The target is a cupin domain protein, a member of a family built around a small β-barrel.

Target sequence: MIRKKSELQVEVKENLNGGIGKVKLENIIQNEELKGKGRLFKRVALPVGSSIGVHDHTTDFEVYYILKGKGKVFDNGEFVEVNEGDVVYTADGEKHSIENIGEEDLEFVALVLYM

Starting binder, a 121-residue nanobody: DVQLVESGGGLVQAGGSLRLSCAASGFTFSDYDMYWGRQAPGKGREWVSGIAYIGGITAYASSVKGRFTISRDNAKNTLYLQMNNLKPEDTALYYCARRDEDEWGDQKSYWGQGTQVTVSS

Co-folded model of the target and the binder:
């Protein structure tokens, strides 16, 4: 089965995990299509100045793969700049957040799988 | 109303054991991931262990792995933490938690009042 880009489900959330502004989330696949192996697989867009607030991963882990833009990531005690092609990996009770500090949308793929 | 009531804390010598319990009410316990956290004096709250509602998946902070065991009894709506080989560094207020995560990854947590564990040297 093939879904065309125009058919993908898109939602906008405000203040995700206590962050600033809006977050656009595009379903790469539906959550139930992960077959109980994970929570989500989405393409995320953060407008300029928007963020996803600090949260953690315990019985799961999360990967961000940066597609474009410039971000500032909290990585379990440190803030690090991320750019296109960078990977953020969070597991084992670690915490992270991400903020758009660039001049265009910050876009990344987010994947959450169970351990 | 979600209620989480911890018990089983106390004073114990280093190397000793305690078993914590968390009685849950006000929700369908078997549908939720459950967690233990702790807060030492003057420190922030840290995650200790989690147990998923799916597949019996458990996870542990590195500081407790091999010493602590999380378990649940869905028939009794009770979460457990077996703590073995306790160290003074384990001294903390221990909290039971239910964490919800929606389909967008937005997390919300419900915490109990906590039960004090004090490990003397």
């Amino acid at each position: 089965m093939i879904r065309k880009k125009s058919e993908l489900q898109v939602e906008v959330k405000e203040n995700l995990n206590g962050g600033i502004g809006k977050v656009k989330l595009e379903n790469i696949i539906q959550n139930e299509e992960l077959k109980g192996k994970g929570r989500l697989f989405k393409r995320v867009a953060l407008p300029v100045g928007s963020s996803i607030g600090v949260h953690d991963h315990t019985t799961d882990f999360e990967v961000y793969y940066i597609l474009k833009g410039k971000g500032k990531v909290f990585d379990n005690g440190e803030f690090v700049e991320v750019n296109e092609g960078d990977v953020v990996y969070t597991a084992d009770g670690e915490k992270h957040s991400i903020e758009n500090i660039g001049e265009e949308d910050l876009e990344f793929v987010a994947l959450v799988l169970y351990m | 109303d979600v209620q989480l009531v911890e018990s089983g804390g106390g004073l114990v010598q280093a190397g000793g054991s305690l078993r914590l319990s968390c009685a849950a009410s006000g929700f369908t316990f078997s549908d939720y991931d459950m967690y233990w956290g702790r807060q030492a004096p003057g420190k922030g709250r840290e995650w200790v262990s989690g147990i998923a509602y799916i597949g019996g998946i458990t996870a542990y902070a590195s500081s407790v792995k091999g010493r602590f065991t999380i378990s649940r009894d869905n028939a009794k709506n009770t979460l457990y933490l077996q703590m073995n080989n306790l160290k003074p560094e384990d001294t903390a207020l221990y909290y039971c938690a239910r964490r919800d995560e929606d389909e967008w990854g937005d997390q919300k947590s419900y915490w109990g009042q906590g039960t004090q564990v004090t490990v003397s040297s």

The site spans target strand residues, including Lys13, Leu25, Arg39, Asp56 and Tyr114, and loop residues such as Asn17, Thr58, Thr59 and Met115. Numbering runs sequentially along each chain rather than by an antibody scheme, and every substitution was in the binder. All structures and binding effects described here were computed, not measured.

## Round 1: Arg99Ser

The Arg99Ser variant looked like a worse binder than the baseline, initially the starting design, in the prediction. Arg99, in CDR3, had formed a salt bridge with target Asp56. Serine is short and uncharged, and losing that pairing may explain why the variant could not be placed reliably on the target.

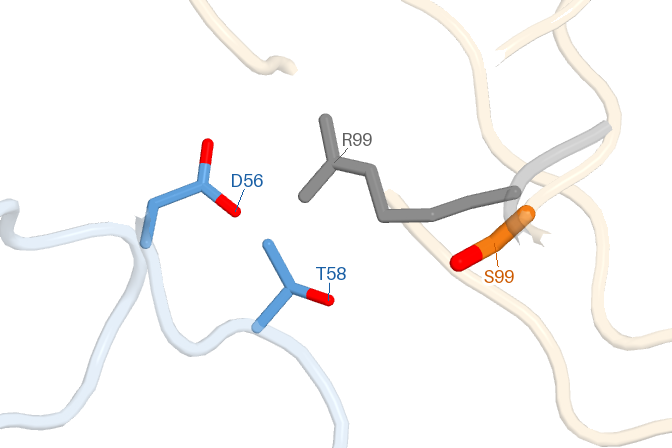
Arg99Ser overlaid on the baseline pose, with the old side chain gray, the new one orange, and target Asp56 and Thr58 blue. These views use one predicted model apiece and draw its polar contacts as dashes; the discussion ignores those that don't recur across predictions.

## Round 2: Ala52Asn

Ala52Asn weakened predicted binding. Ala52, in CDR2, had only grazed target Thr59, and with asparagine no convincing complex emerged. There may have been little room for a larger side chain.

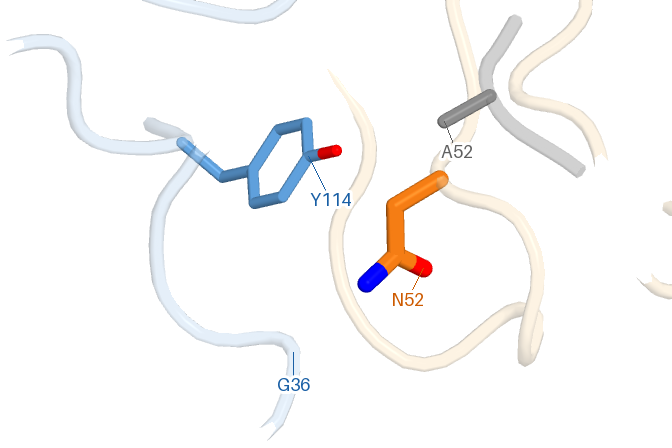
Ala52Asn with target Gly36 and Tyr114.

## Round 3: Asp33Glu

Modelled binding moved downward after Asp33Glu. Asp33, in CDR1, had made a salt bridge with target Arg39. Glutamate kept the charge but added a methylene group, and the binder's placement became uncertain, suggesting that reach mattered here.

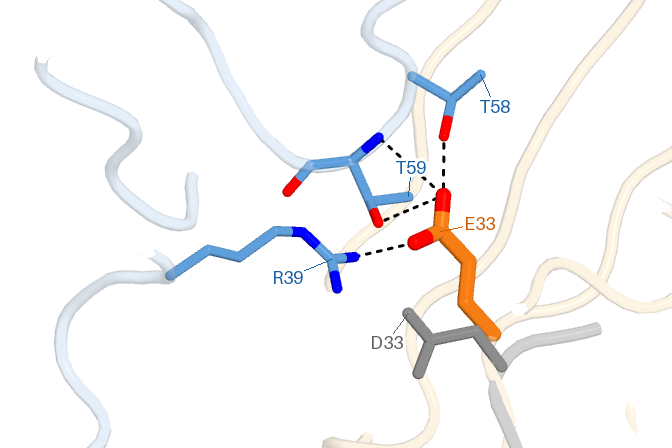
Asp33Glu with target Arg39, Thr58 and Thr59.

## Round 4: Asp102Ile

The Asp102Ile variant seemed, in the model, to bind less strongly than the baseline. Asp102, in CDR3, had lightly touched target Lys13. Isoleucine gave no dependable pose, perhaps because it removed an attraction between opposite charges, which needs no tight contact.

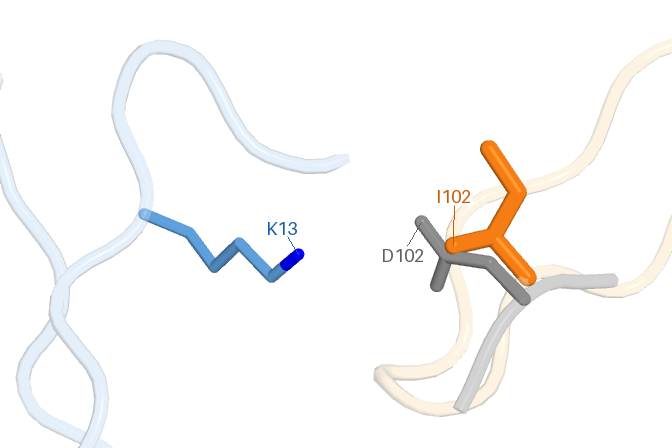
Asp102Ile with target Lys13.

## Round 5: Ala52Thr

The Ala52Thr variant was predicted to be a worse binder than the baseline. Alanine's glancing contact with target Thr59 gave way to an unsettled complex. Threonine branches close to the backbone, so crowding was again plausible.

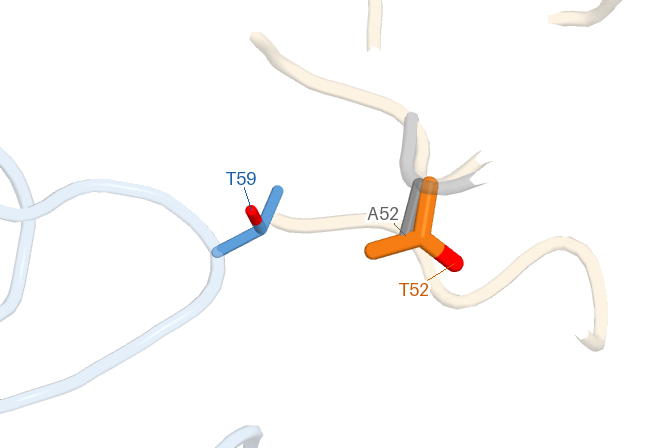
Ala52Thr overlaid on the baseline pose, with target Thr59.

## Round 6: Ile57Thr

Ile57Thr left computed binding essentially unchanged. Ile57, in CDR2, had rested against target Met115. Threonine kept that contact and added a hydrogen bond to the Met115 backbone, which possibly offset its smaller nonpolar surface. The starting design remained the baseline.

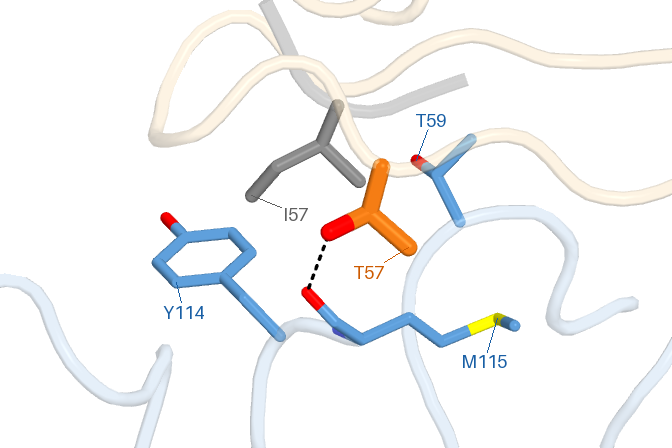
Ile57Thr with target Thr59, Tyr114 and Met115.

## Round 7: Asp102Gln

According to the model, binding fell after Asp102Gln. Glutamine is polar but neutral, and it yielded no trustworthy arrangement. This suggested that polarity alone could not replace the negative charge near target Lys13.

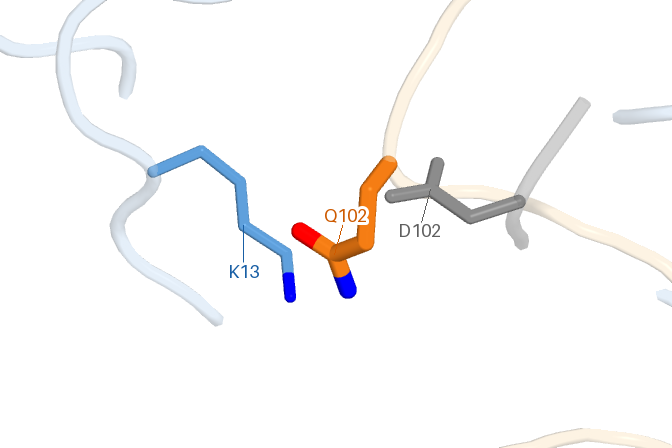
Asp102Gln with target Lys13.

## Round 8: Gly105His

The Gly105His variant was expected to bind less strongly than the baseline. Gly105, in CDR3, had hydrogen-bonded through its backbone to target Asn17. With histidine the binding geometry was unresolved. Its ring may have prevented the close approach or loop shape that glycine allowed.

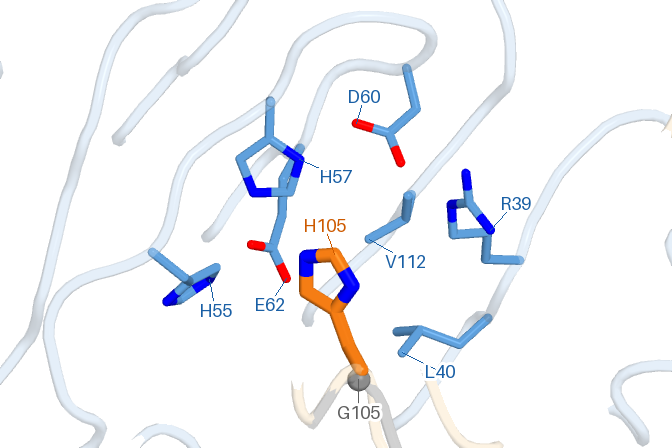
Gly105His with target residues including Arg39, His55, His57 and Asp60.

## Round 9: Gly50Gln

As modelled, the Gly50Gln variant looked like a poorer binder than the baseline. Gly50, in CDR2, had just brushed target Thr59. Glutamine produced no well-defined complex, possibly because its side chain had nowhere to fit.

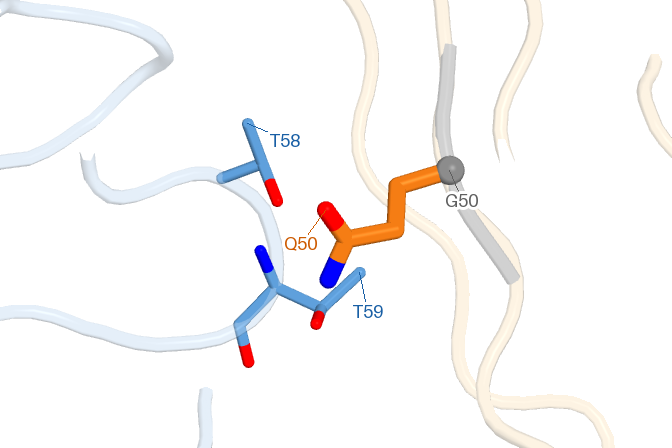
Gly50Gln overlaid on the baseline pose, with target Thr58 and Thr59.

## Round 10: Ile51Leu

Ile51Leu strengthened predicted binding. At this CDR2 position, both isomers made only marginal contact with target Thr59, so the contacts did not explain the gain. The variant became the new baseline.

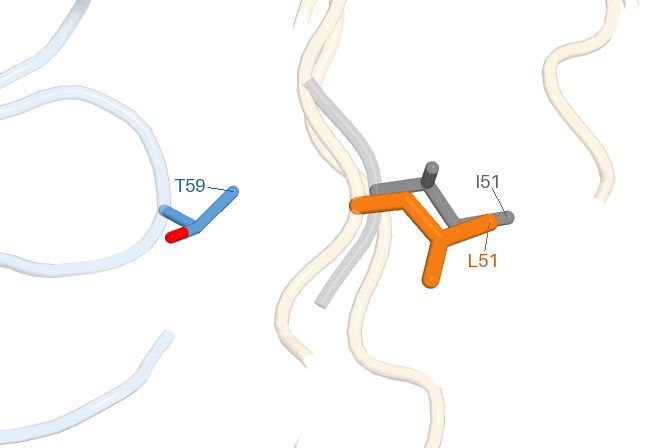
Ile51Leu with target Thr59.

## Round 11: Glu103Gly

Computed binding dropped far below the new baseline after Glu103Gly. The backbone of Glu103, in CDR3, had hydrogen-bonded to target Asn31. Glycine could in principle make the same bond, yet the variant had no reliable placement. The glutamate side chain may have helped position the loop.

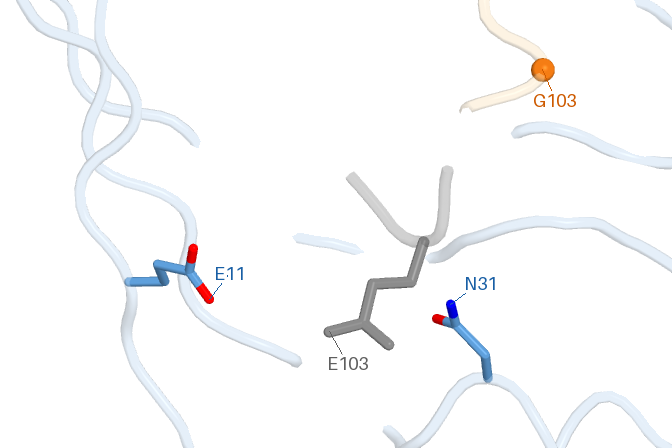
Glu103Gly overlaid on the baseline pose, with target Glu11 and Asn31.

## Round 12: Asp102Arg

In the prediction, the Asp102Arg variant seemed to bind less strongly than the baseline. In this baseline, Asp102 formed a salt bridge with target Lys13. Arginine reversed the charge and left the pose in doubt. All three replacements thus pointed to a preference for an acid here.

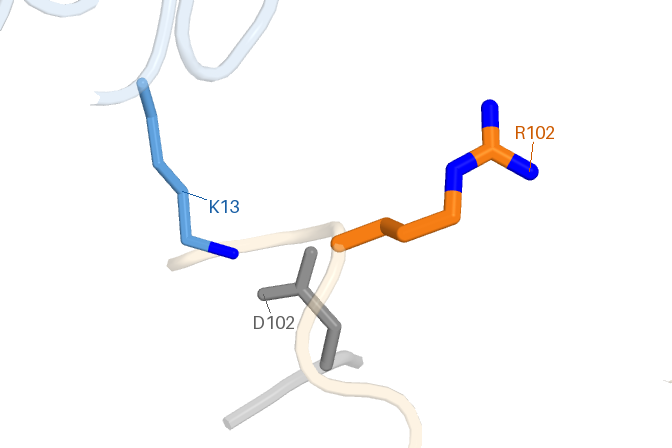
Asp102Arg with target Lys13.

## Round 13: Glu103Phe

The Glu103Phe variant looked like a far worse binder than the baseline in the model. A nonpolar ring replaced a flexible acid, and the complex was too uncertain to show whether the backbone bond to target Asn31 survived. As with glycine, losing the carboxylate was a possible cause.

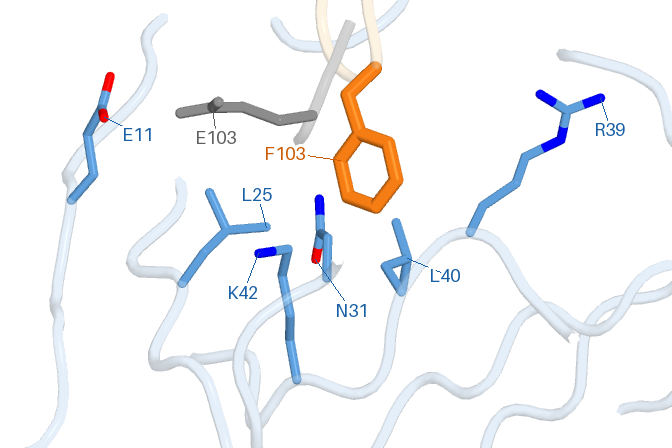
Glu103Phe overlaid on the baseline pose, with target residues including Asn31, Arg39 and Lys42.

## Round 14: Glu103Tyr

Glu103Tyr greatly weakened predicted binding. Adding a hydroxyl to the ring still gave no credible pose. Tiny and bulky replacements had now fared alike, implying a need for something glutamate supplied, although its backbone bond to target Asn31 did not reveal what.

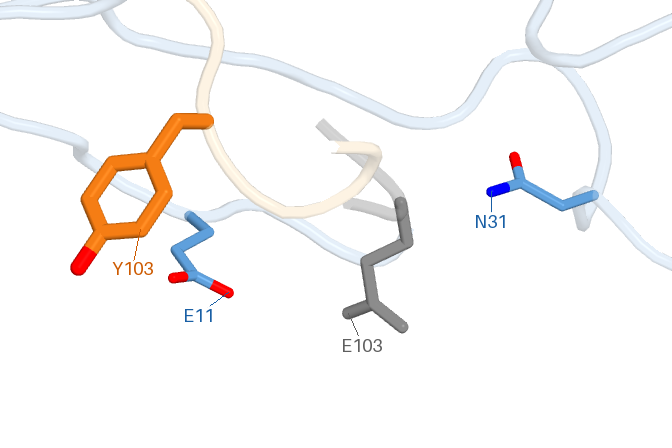
Glu103Tyr overlaid on the baseline pose, with target Glu11 and Asn31.

## Round 15: Trp104Ala

Modelled binding moved upward after Trp104Ala. Trp104, in CDR3, had lain against target Glu11, Lys13 and Leu25. Alanine kept the last two contacts, while binder Trp47 lost its contact with target Asp92. Fewer contacts do not explain a gain, but the large indole ring may have fitted awkwardly among these partly charged neighbours. Ala104 joined Leu51 in the baseline.

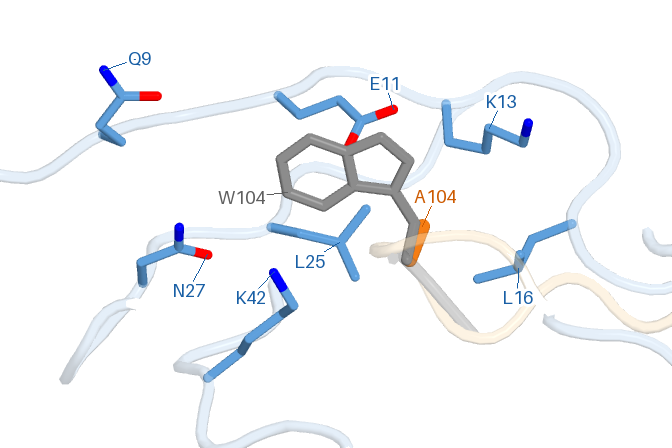
Trp104Ala with target residues including Glu11, Lys13 and Leu25.

## Round 16: Gly55Arg

The Gly55Arg variant was predicted to bind far more strongly than the baseline. Gly55, in CDR2, had made no consistent contact with the target. Arginine, long and rich in hydrogen-bond donors, bonded to the backbones of target Gly36 and Met115. These bonds apparently outweighed any repulsion from target Lys37 nearby. Arg55 was carried forward.

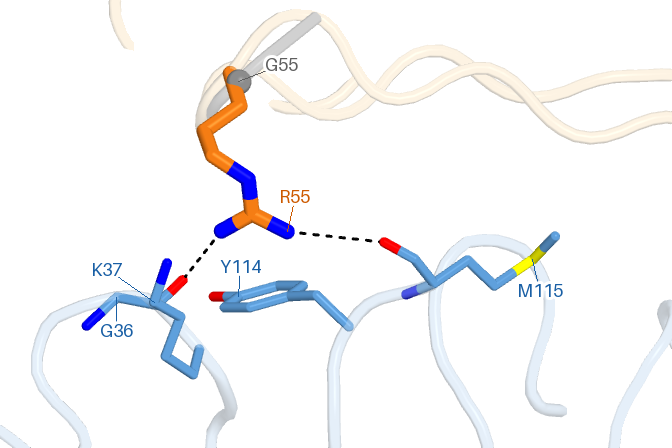
Gly55Arg with target Gly36, Lys37, Tyr114 and Met115.

## Round 17: Ala52Tyr

As computed, the Ala52Tyr variant looked like a much worse binder than the baseline. Ala52 by now packed against target Thr59. Tyrosine kept that contact and added packing and a hydrogen bond with target Tyr114. However, binder Tyr35 lost its hydrogen bond to target Thr58, and binder Ile54 lost its packing against target Gly36 and Tyr114. The ring probably won its contacts by displacing its neighbours.

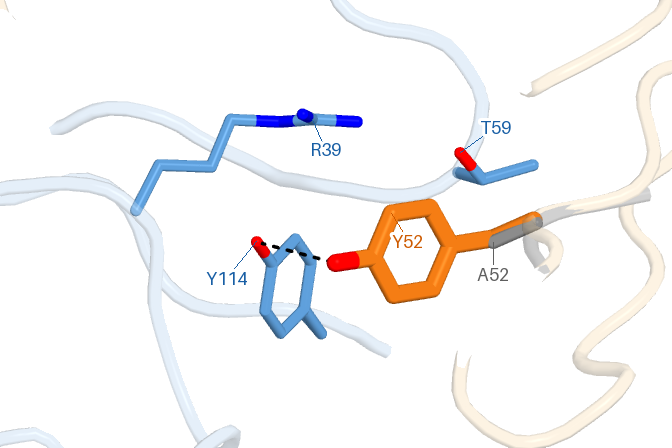
Ala52Tyr with target Arg39, Thr59 and Tyr114.

## Round 18: Ile57Asn

Ile57Asn weakened modelled binding. In this baseline, Ile57 leaned on both target Tyr114 and Met115. Asparagine kept the Met115 contact and hydrogen-bonded to the backbone of target Thr59, but gave up Tyr114. Binder Arg55 gained packing against that tyrosine while losing its bond to the backbone of target Gly36. The new contacts seemingly did not repay those losses.

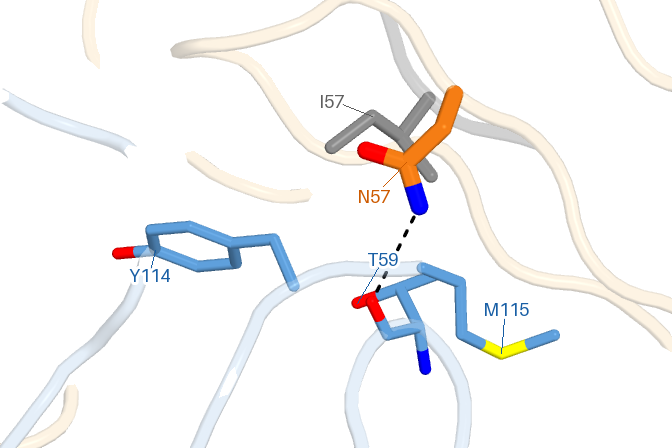
Ile57Asn with target Thr59, Tyr114 and Met115.

## The best design and what the target favors

The best design was the round 16 variant, which carried Ile51Leu, Gly55Arg and Trp104Ala. It was predicted to bind far better than the start, with a confidently modelled interface.

Final sequence: DVQLVESGGGLVQAGGSLRLSCAASGFTFSDYDMYWGRQAPGKGREWVSGLAYIRGITAYASSVKGRFTISRDNAKNTLYLQMNNLKPEDTALYYCARRDEDEAGDQKSYWGQGTQVTVSS

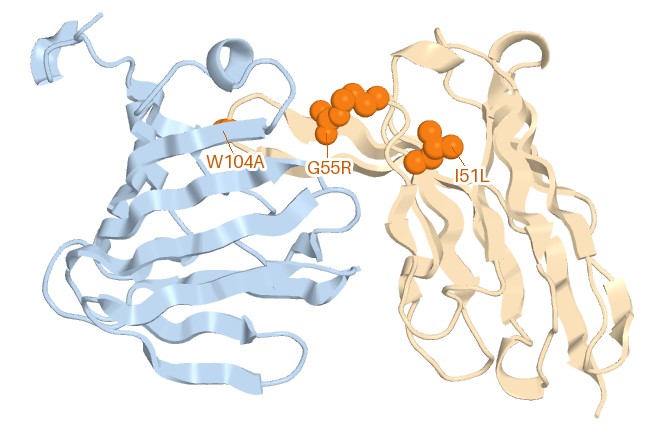
The final complex, with the target pale blue, the binder pale orange and the side chains that differ from the start as orange spheres.

The predictions favor a binder that matches the site's charges: Asp33 opposite target Arg39, Arg99 opposite target Asp56, and Asp102 opposite target Lys13. They strongly favor keeping binder Glu103, though its contacts leave the reason unclear. In CDR2, they favor leucine at 51, arginine at 55 to reach the target backbone, and a side chain at 57 that packs against the target's C-terminal end. Isoleucine served there, and threonine matched it in the starting design.

Binder Tyr35, Trp47, Ile54, Ala59, Glu101, Asp106 and Gln107 also lined the final interface, but were never varied, so their preferences remain untested.

Small residues are favored at binder positions 50, 52, 104 and 105. The predictions argue against adding bulk there, lengthening Asp33, removing or reversing the paired charges, and gaining one hydrogen bond at the expense of neighbouring contacts.